Mutations in a minibinder against a RepL domain-containing protein

The target was the plasmid replication protein RepL domain-containing protein from Paenibacillaceae.

Target sequence: MASKRPVNRVRNVYWGAFILDWFKYLQDHELSAADYRILFYLCHKMYNDDNTARVRQKIISHDLAMDKGNVSKCLKKLRTKQFIAKAPDGYMINPHLFYAGNGYHNRENLRDSFDRLLIDESESLRFSFNEDEHTLEVLGDMDDWPFN

Starting binder sequence: EDNVDKNYVYFFFVDAKDKKLIKETRKFAKELFEKRGIKTVVAVFDPKSGQYSFYIYSSSPMNFFKSVQ

Predicted starting complex, target first:
């Protein structure tokens, strides 16, 4: 099992990092409080070796005390905005936006894996993090996003 | 060396049951902000209610946390 304690060892505390530029796009007025709860829950439950939370909608509904229909709607919205992708055993959080591991090569591998999930679904990639410039590149305008 | 810490917001996830770990984590997160200017958030999960409580250490407002509380 990969380590869940990256650089900082604060008494076995699980931690990760959000790209600062992402908070510009997280303030999307179309995301509800429920959407954010589910996103942070997935980040909380993910494993750092594959950026994947191995949970099903039933478990999410139970742990967050949320209606199953609402959970389904939130997950669909998060997938549409490419904050997460459906993986065989759960939901992978976009490693261009959030990760919990160290090592440039590990992050690059995770990002490739996530992008493959989107390409396999015939989706155009929306986010690409530039490690050299420490900037999030948005490959499409947020205003052009169909739901916004 | 460009410190990538400035381009990130660091989240620490702690269970509400572990009161001592919450205190230790908040102290560490606060010191990271005060000493190094690194933006930090301690997210405490209460499994009984399914709710998160956030302790935010940042100079800039993160208004979306108000909407999730």
């Amino acid at each position: 099992m990969a380590s869940k304690r990256p650089v900082n060892r604060v008494r076995n505390v699980y931690w990760g990092a959000f790209i600062l530029d992402w908070f510009k796009y997280l303030q999307d007025h179309e995301l509800s409080a429920a959407d954010y709860r589910i996103l942070f829950y997935l980040c909380h439950k993910m494993y750092n070796d594959d950026n994947t939370a191995r949970v099903r909608q039933k478990i999410i509904s139970h742990d967050l005390a949320m209606d199953k229909g609402n959970v389904s709607k939130c997950l669909k919205k998060l997938r549409t905005k490419q904050f997460i992708a459906k993986a065989p055993d759960g939901y992978m959080i976009n490693p261009h936006l959030f990760y919990a591991g160290n090592g440039y090569h590990n992050r690059e591998n995770l990002r490739d894996s996530f992008d493959r999930l989107l390409i396999d679904e015939s989706e155009s990639l929306r986010f690409s993090f530039n490690e050299d410039e420490h900037t999030l590149e948005v490959l499409g305008d947020m205003d052009d996003w169909p739901f916004n | 060396e460009d410190n990538v810490d400035k381009n990130y917001v660091y989240f620490f996830f702690v269970d509400a049951k572990d009161k001592k770990l919450i205190k230790e984590t908040r102290k560490f997160a606060k010191e990271l902000f005060e000493k190094r200017g690194i933006k930090t958030v301690v997210a405490v999960f209460d499994p009984k209610s399914g709710q998160y409580s956030f302790y935010i250490y940042s100079s800039s407002p993160m208004n979306f946390f108000k909407s999730v509380q």

All structures and changes in binding were computed, and none was checked by measurement.

1. The first design carried S67E, in a binder loop where serine grazed target A33 and Y36. The complex was predicted to be tighter than with the starting binder, and the mutation was kept. Glutamate only brushed target A33, so the contacts did not explain the gain.

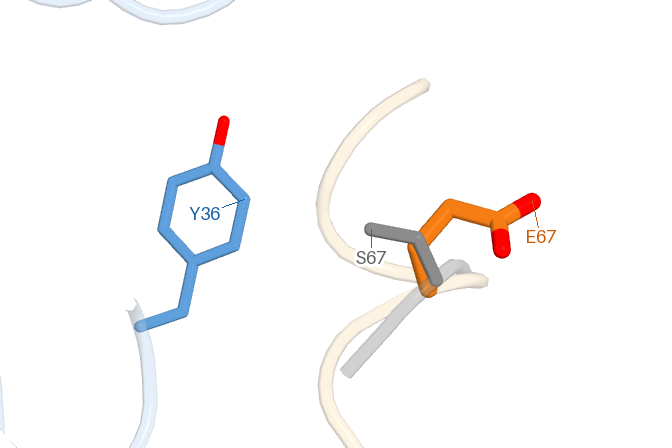
S67E near target Y36, with the old side chain in gray, the new one in orange and the target residue in blue. Throughout, dashed lines are the polar contacts of just the one model drawn; the text counts only contacts that most of the models share.

2. Next came Y8W/E31D. In the binder's first strand, Y8 lay against target A17, I19 and Y99 and hydrogen-bonded to Y99, while E31, in the helix, had no lasting target contact. In the prediction, the pair left affinity lower than in the best design so far. Tryptophan met target A17, F18, I19 and F129 but lost Y99. That missing hydrogen bond may have mattered, though neither mutation was tested alone.

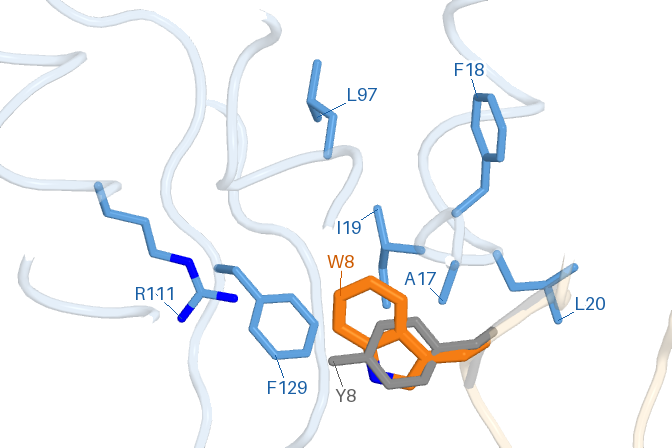
Y8W among target residues including A17, F18, I19 and F129.

3. E1T/Y52L changed the binder's first residue, which skimmed target S3 and K4, and a third-strand tyrosine that rested on target Y41 and hydrogen-bonded to H44. The design was computed to be strongly affinity-lowering. Threonine made no stable contact, and leucine leaned on target R37 and F40. Losing the tyrosine's ring and hydroxyl was a plausible cause, although E1T could have contributed.

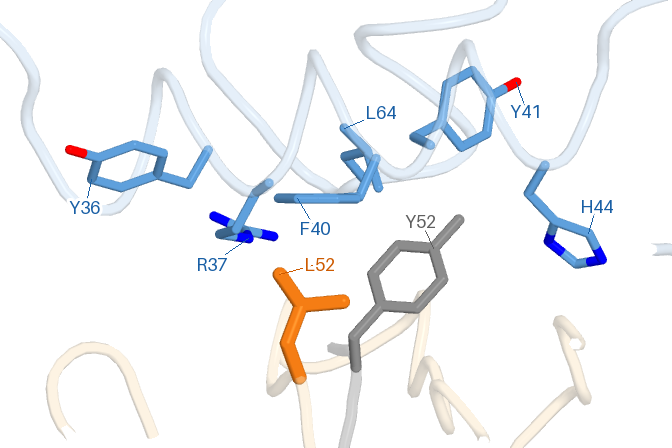
Y52L with target R37, F40, Y41 and H44.

4. V4I/P47K altered two binder loop residues, which lightly touched target H134 and D63, respectively. The modelled complex was far looser than with the best design so far. Isoleucine found no steady partner, and lysine still only grazed target D63. The contacts explained little, though proline may have held its loop in a useful shape.

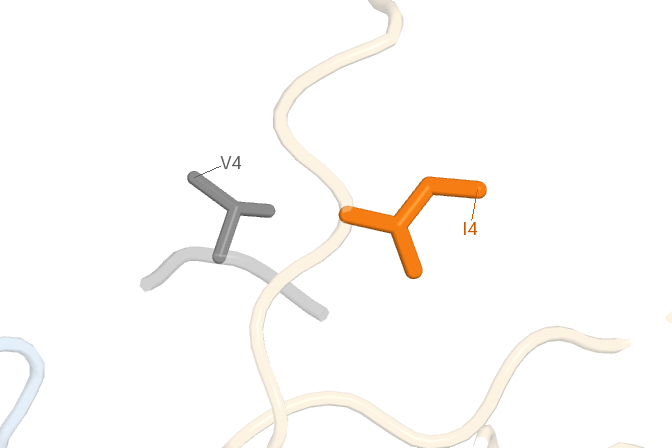
V4I, with the old binder laid onto the new pose.

5. D5L/F13L followed. Binder loop residue D5 brushed target S3 and K4, while F13, in the first strand, paired its backbone with target Y14 and set its ring against Y14, C43 and H44. The mutations appeared to leave predicted affinity much lower. Binder L5 had no lasting contact, and L13 kept the backbone bond but lost target C43. Leucine probably filled that site less well, though its effect was not isolated.

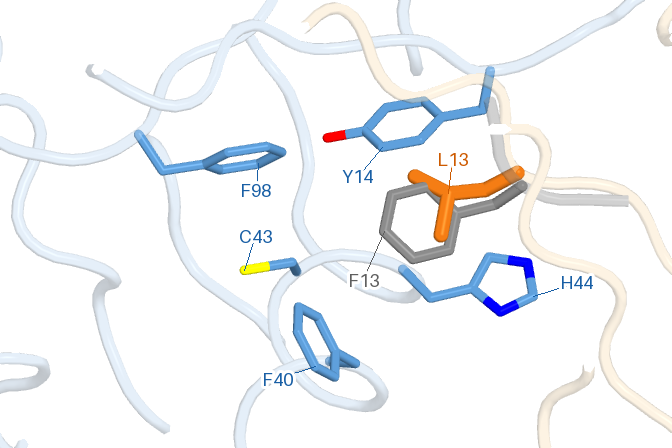
F13L with target Y14, C43 and H44.

6. D2I replaced a binder loop aspartate at the fringe of target A2 and S3. It was computed to be affinity-preserving and was not kept. Isoleucine made no steady contact, suggesting that little had been given up or gained.

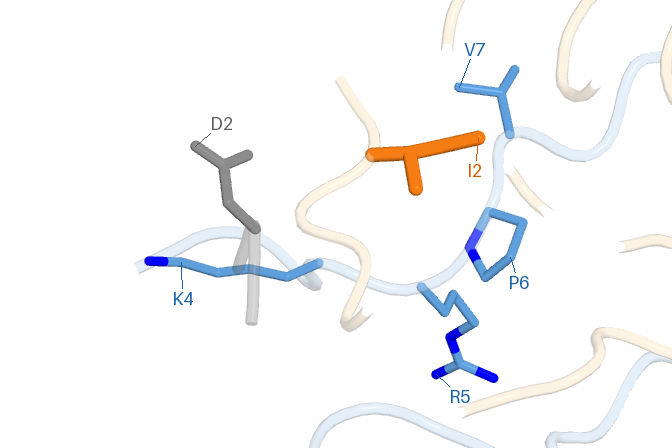
D2I near target K4, R5, P6 and V7, with the old binder laid onto the new pose.

7. V4F changed only the binder loop valine that grazed target H134. The complex was predicted to be tighter than with the best design so far, and the mutation was carried forward. Phenylalanine settled against target W15, and binder F12 regained contact with target V13. The larger aromatic side chain probably reached a surface that valine and isoleucine could not.

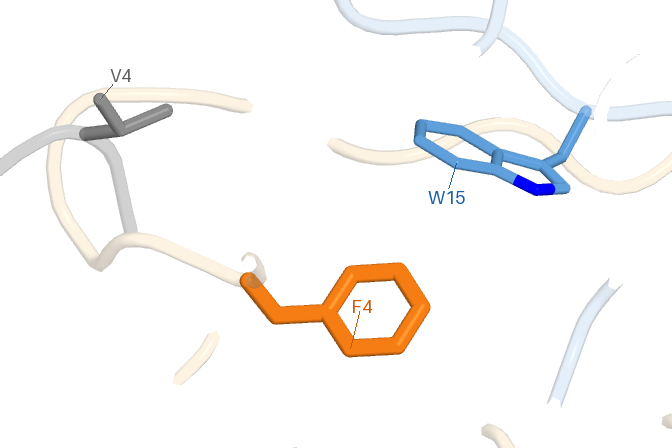
V4F beside target W15, with the old binder laid onto the new pose.

8. F13E/P61L replaced the binder's ring against target Y14, C43 and H44, along with a loop proline that brushed target Q27. By the calculation, the pair left affinity far lower. Glutamate kept the backbone pairing and hydrogen-bonded to target H44, but no longer packed against Y14 or C43; leucine met target F23. A charge in a largely nonpolar site was a likely cost, though P61L may have shared the blame.

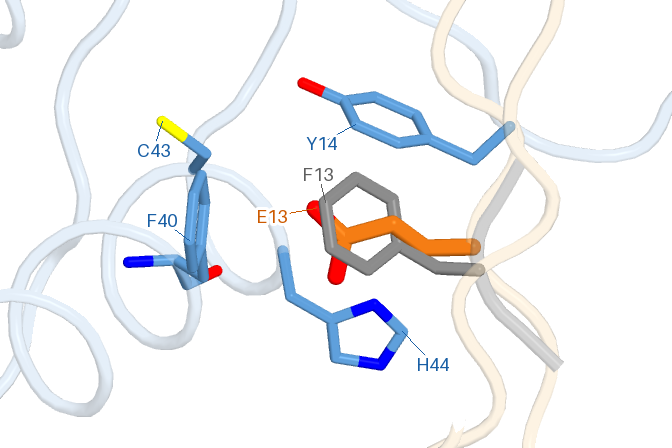
F13E with target Y14, F40, C43 and H44.

9. Y10F removed the hydroxyl from a tyrosine in the binder's first strand that lay on target W15 and A17. It was predicted to be strongly affinity-lowering. Phenylalanine kept both partners, so its own contacts gave no explanation. Among other shifts, binder F4 left target W15 and binder Y8 left target A17, hinting that the hydroxyl helped arrange its neighbours.

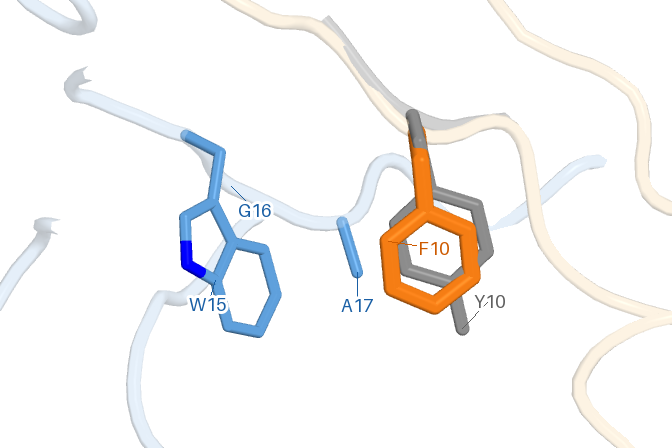
Y10F with target W15, G16 and A17.

10. E67S restored serine in the binder loop, where glutamate now had no steady target contact. The modelled complex was about as tight as with the best design so far, and E67 stayed. Serine only skimmed target A33 and Y36, which suggested that glutamate's earlier advantage depended on context.

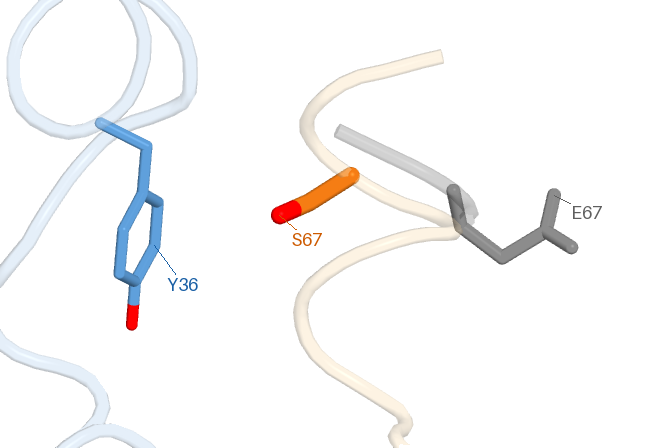
E67S near target Y36.

11. V68N put a polar side chain in place of a binder loop valine resting on target Y36. It seemed to leave predicted affinity where it was, and was not adopted. Asparagine lost the contact, which was therefore probably dispensable.

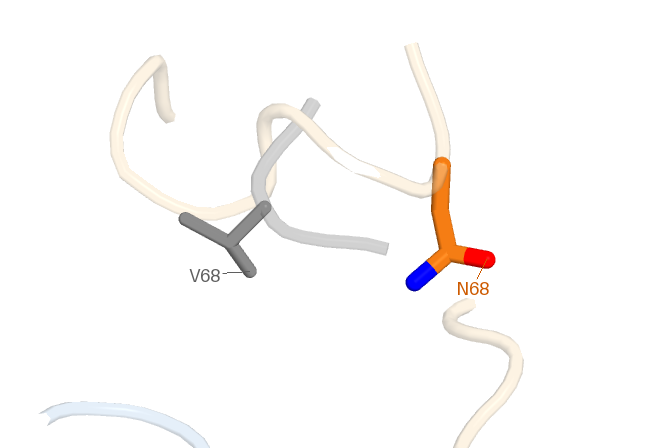
V68N, with the old binder laid onto the new pose.

12. K39H/S60I changed two binder loop residues: K39 lay against target L20, and S60 had no regular partner. The design was computed to be affinity-enhancing and became the best design so far. Both new side chains touched target L20, while binder F65 and V68 lost contact with target F23 and Y36, respectively. Better burial of that nonpolar leucine may have helped, but neither mutation could be credited alone.

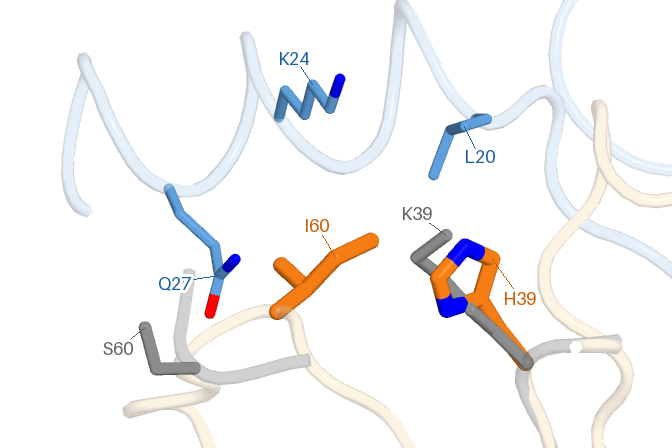
K39H/S60I with target L20, K24 and Q27.

13. D2F replaced the binder loop aspartate, which by then made no stable target contact. The predicted complex was much like that of the best design so far in strength, so D2 stayed. Phenylalanine reached target W15, perhaps adding little because other binder rings already covered it.

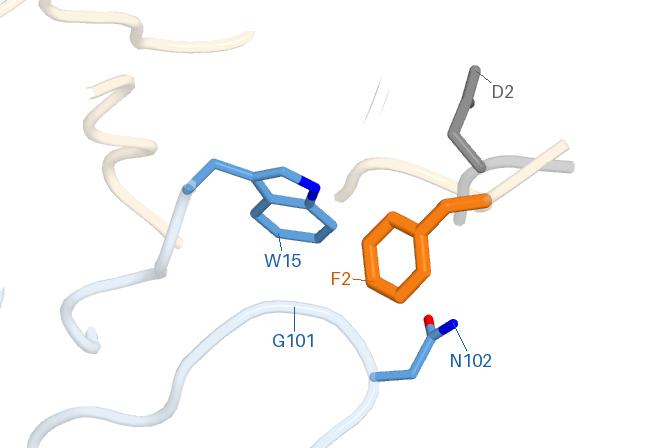
D2F with target W15, G101 and N102.

14. F13M exchanged the binder's first-strand ring, against target Y14, C43 and H44, for a flexible nonpolar chain. It appeared to leave computed affinity lower. Methionine retained the backbone bond and touched target C43 and H44, but lost the packing against Y14. The site seemed to favor a broad, flat ring.

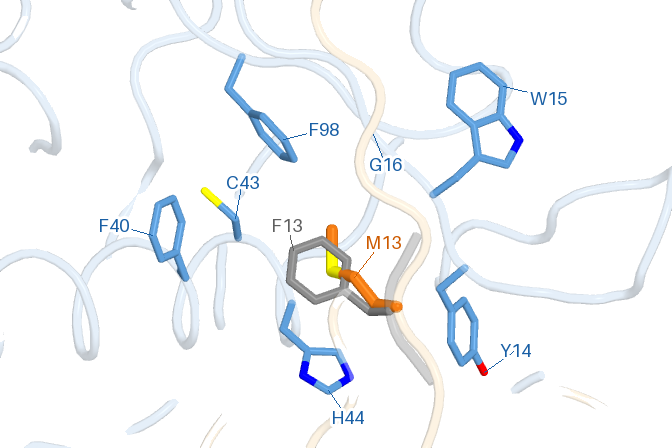
F13M among target residues including Y14, C43 and H44.

15. E24M/G50F altered a binder helix residue that grazed target R11 and a third-strand glycine whose backbone hydrogen-bonded to target R37. The pair was predicted to be affinity-lowering. Methionine had no lasting contact, while phenylalanine kept the bond and reached target L64 and A65. Binder F45 lost target H44, so the added bulk may have disturbed nearby packing, although the two mutations were not separated.

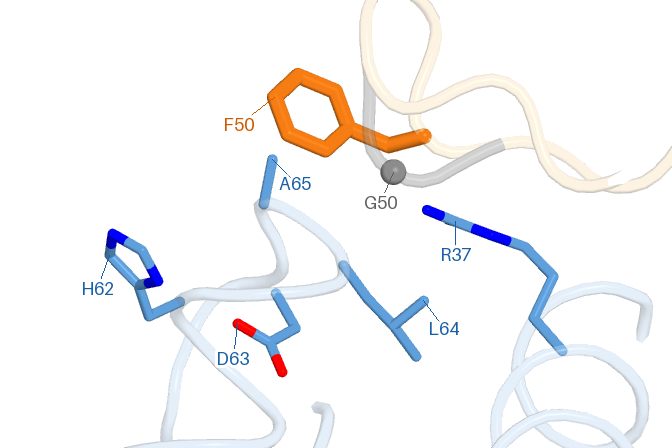
G50F with target R37, L64 and A65.

16. E67S was tried again, now with the binder's glutamate lightly touching target A33. The complex was expected to be about as tight as with the best design so far, and E67 remained. Serine had no steady partner, consistent with a peripheral position.

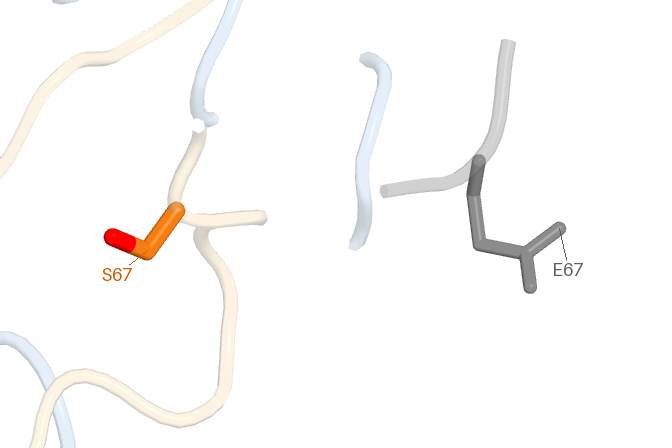
E67S, with the old binder laid onto the new pose.

17. F13S put a small polar residue in place of the binder's ring at target Y14, C43 and H44. It left predicted affinity far lower. No reliable bound arrangement emerged, so new contacts could not be read; serine presumably left the site largely empty.

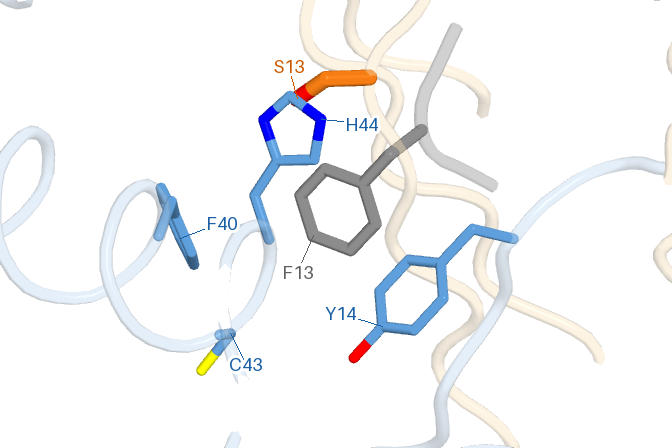
F13S laid onto the earlier design's pose, with target Y14, F40, C43 and H44.

The best design overall was design 12, which carried V4F/K39H/S60I/S67E. It was predicted to bind far better than the starting binder, and its interface was modelled with confidence.

Final binder sequence: EDNFDKNYVYFFFVDAKDKKLIKETRKFAKELFEKRGIHTVVAVFDPKSGQYSFYIYSSIPMNFFKEVQ

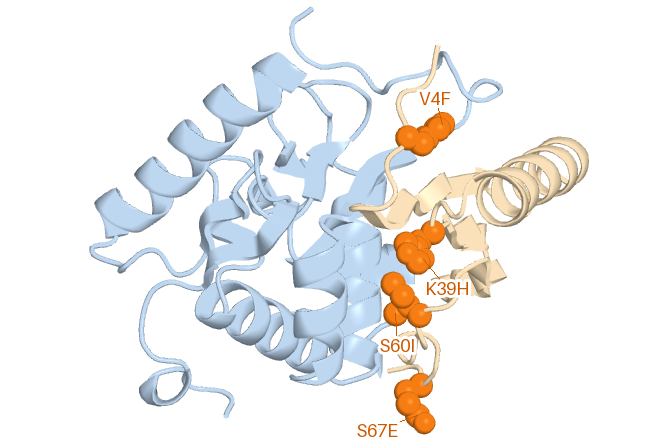
The final complex, with the target in pale blue, the binder in pale orange and side chains that differ from the start as orange spheres.

The predictions favored a binder whose N7, V9, F11 and F13 paired backbones with target L20, F18, G16 and Y14, with aromatic side chains along that strand. Single mutations supported phenylalanine at binder position 13 and tyrosine at 10. Paired mutations pointed, less firmly, to hydrogen-bonding tyrosines at 8 and 52. Binder F11, F54 and F64 covered target F40, but were never varied.

At the edges, the predictions favored an aromatic residue at binder position 4, reaching target W15, and histidine at 39 together with isoleucine at 60 around target L20. Binder positions 2, 67 and 68 were fairly tolerant. The predictions argued against smaller, flexible or charged side chains at 13 and against removing the hydroxyl at 10. More tentatively, they disfavored adding bulk at binder G50 or replacing its loop prolines.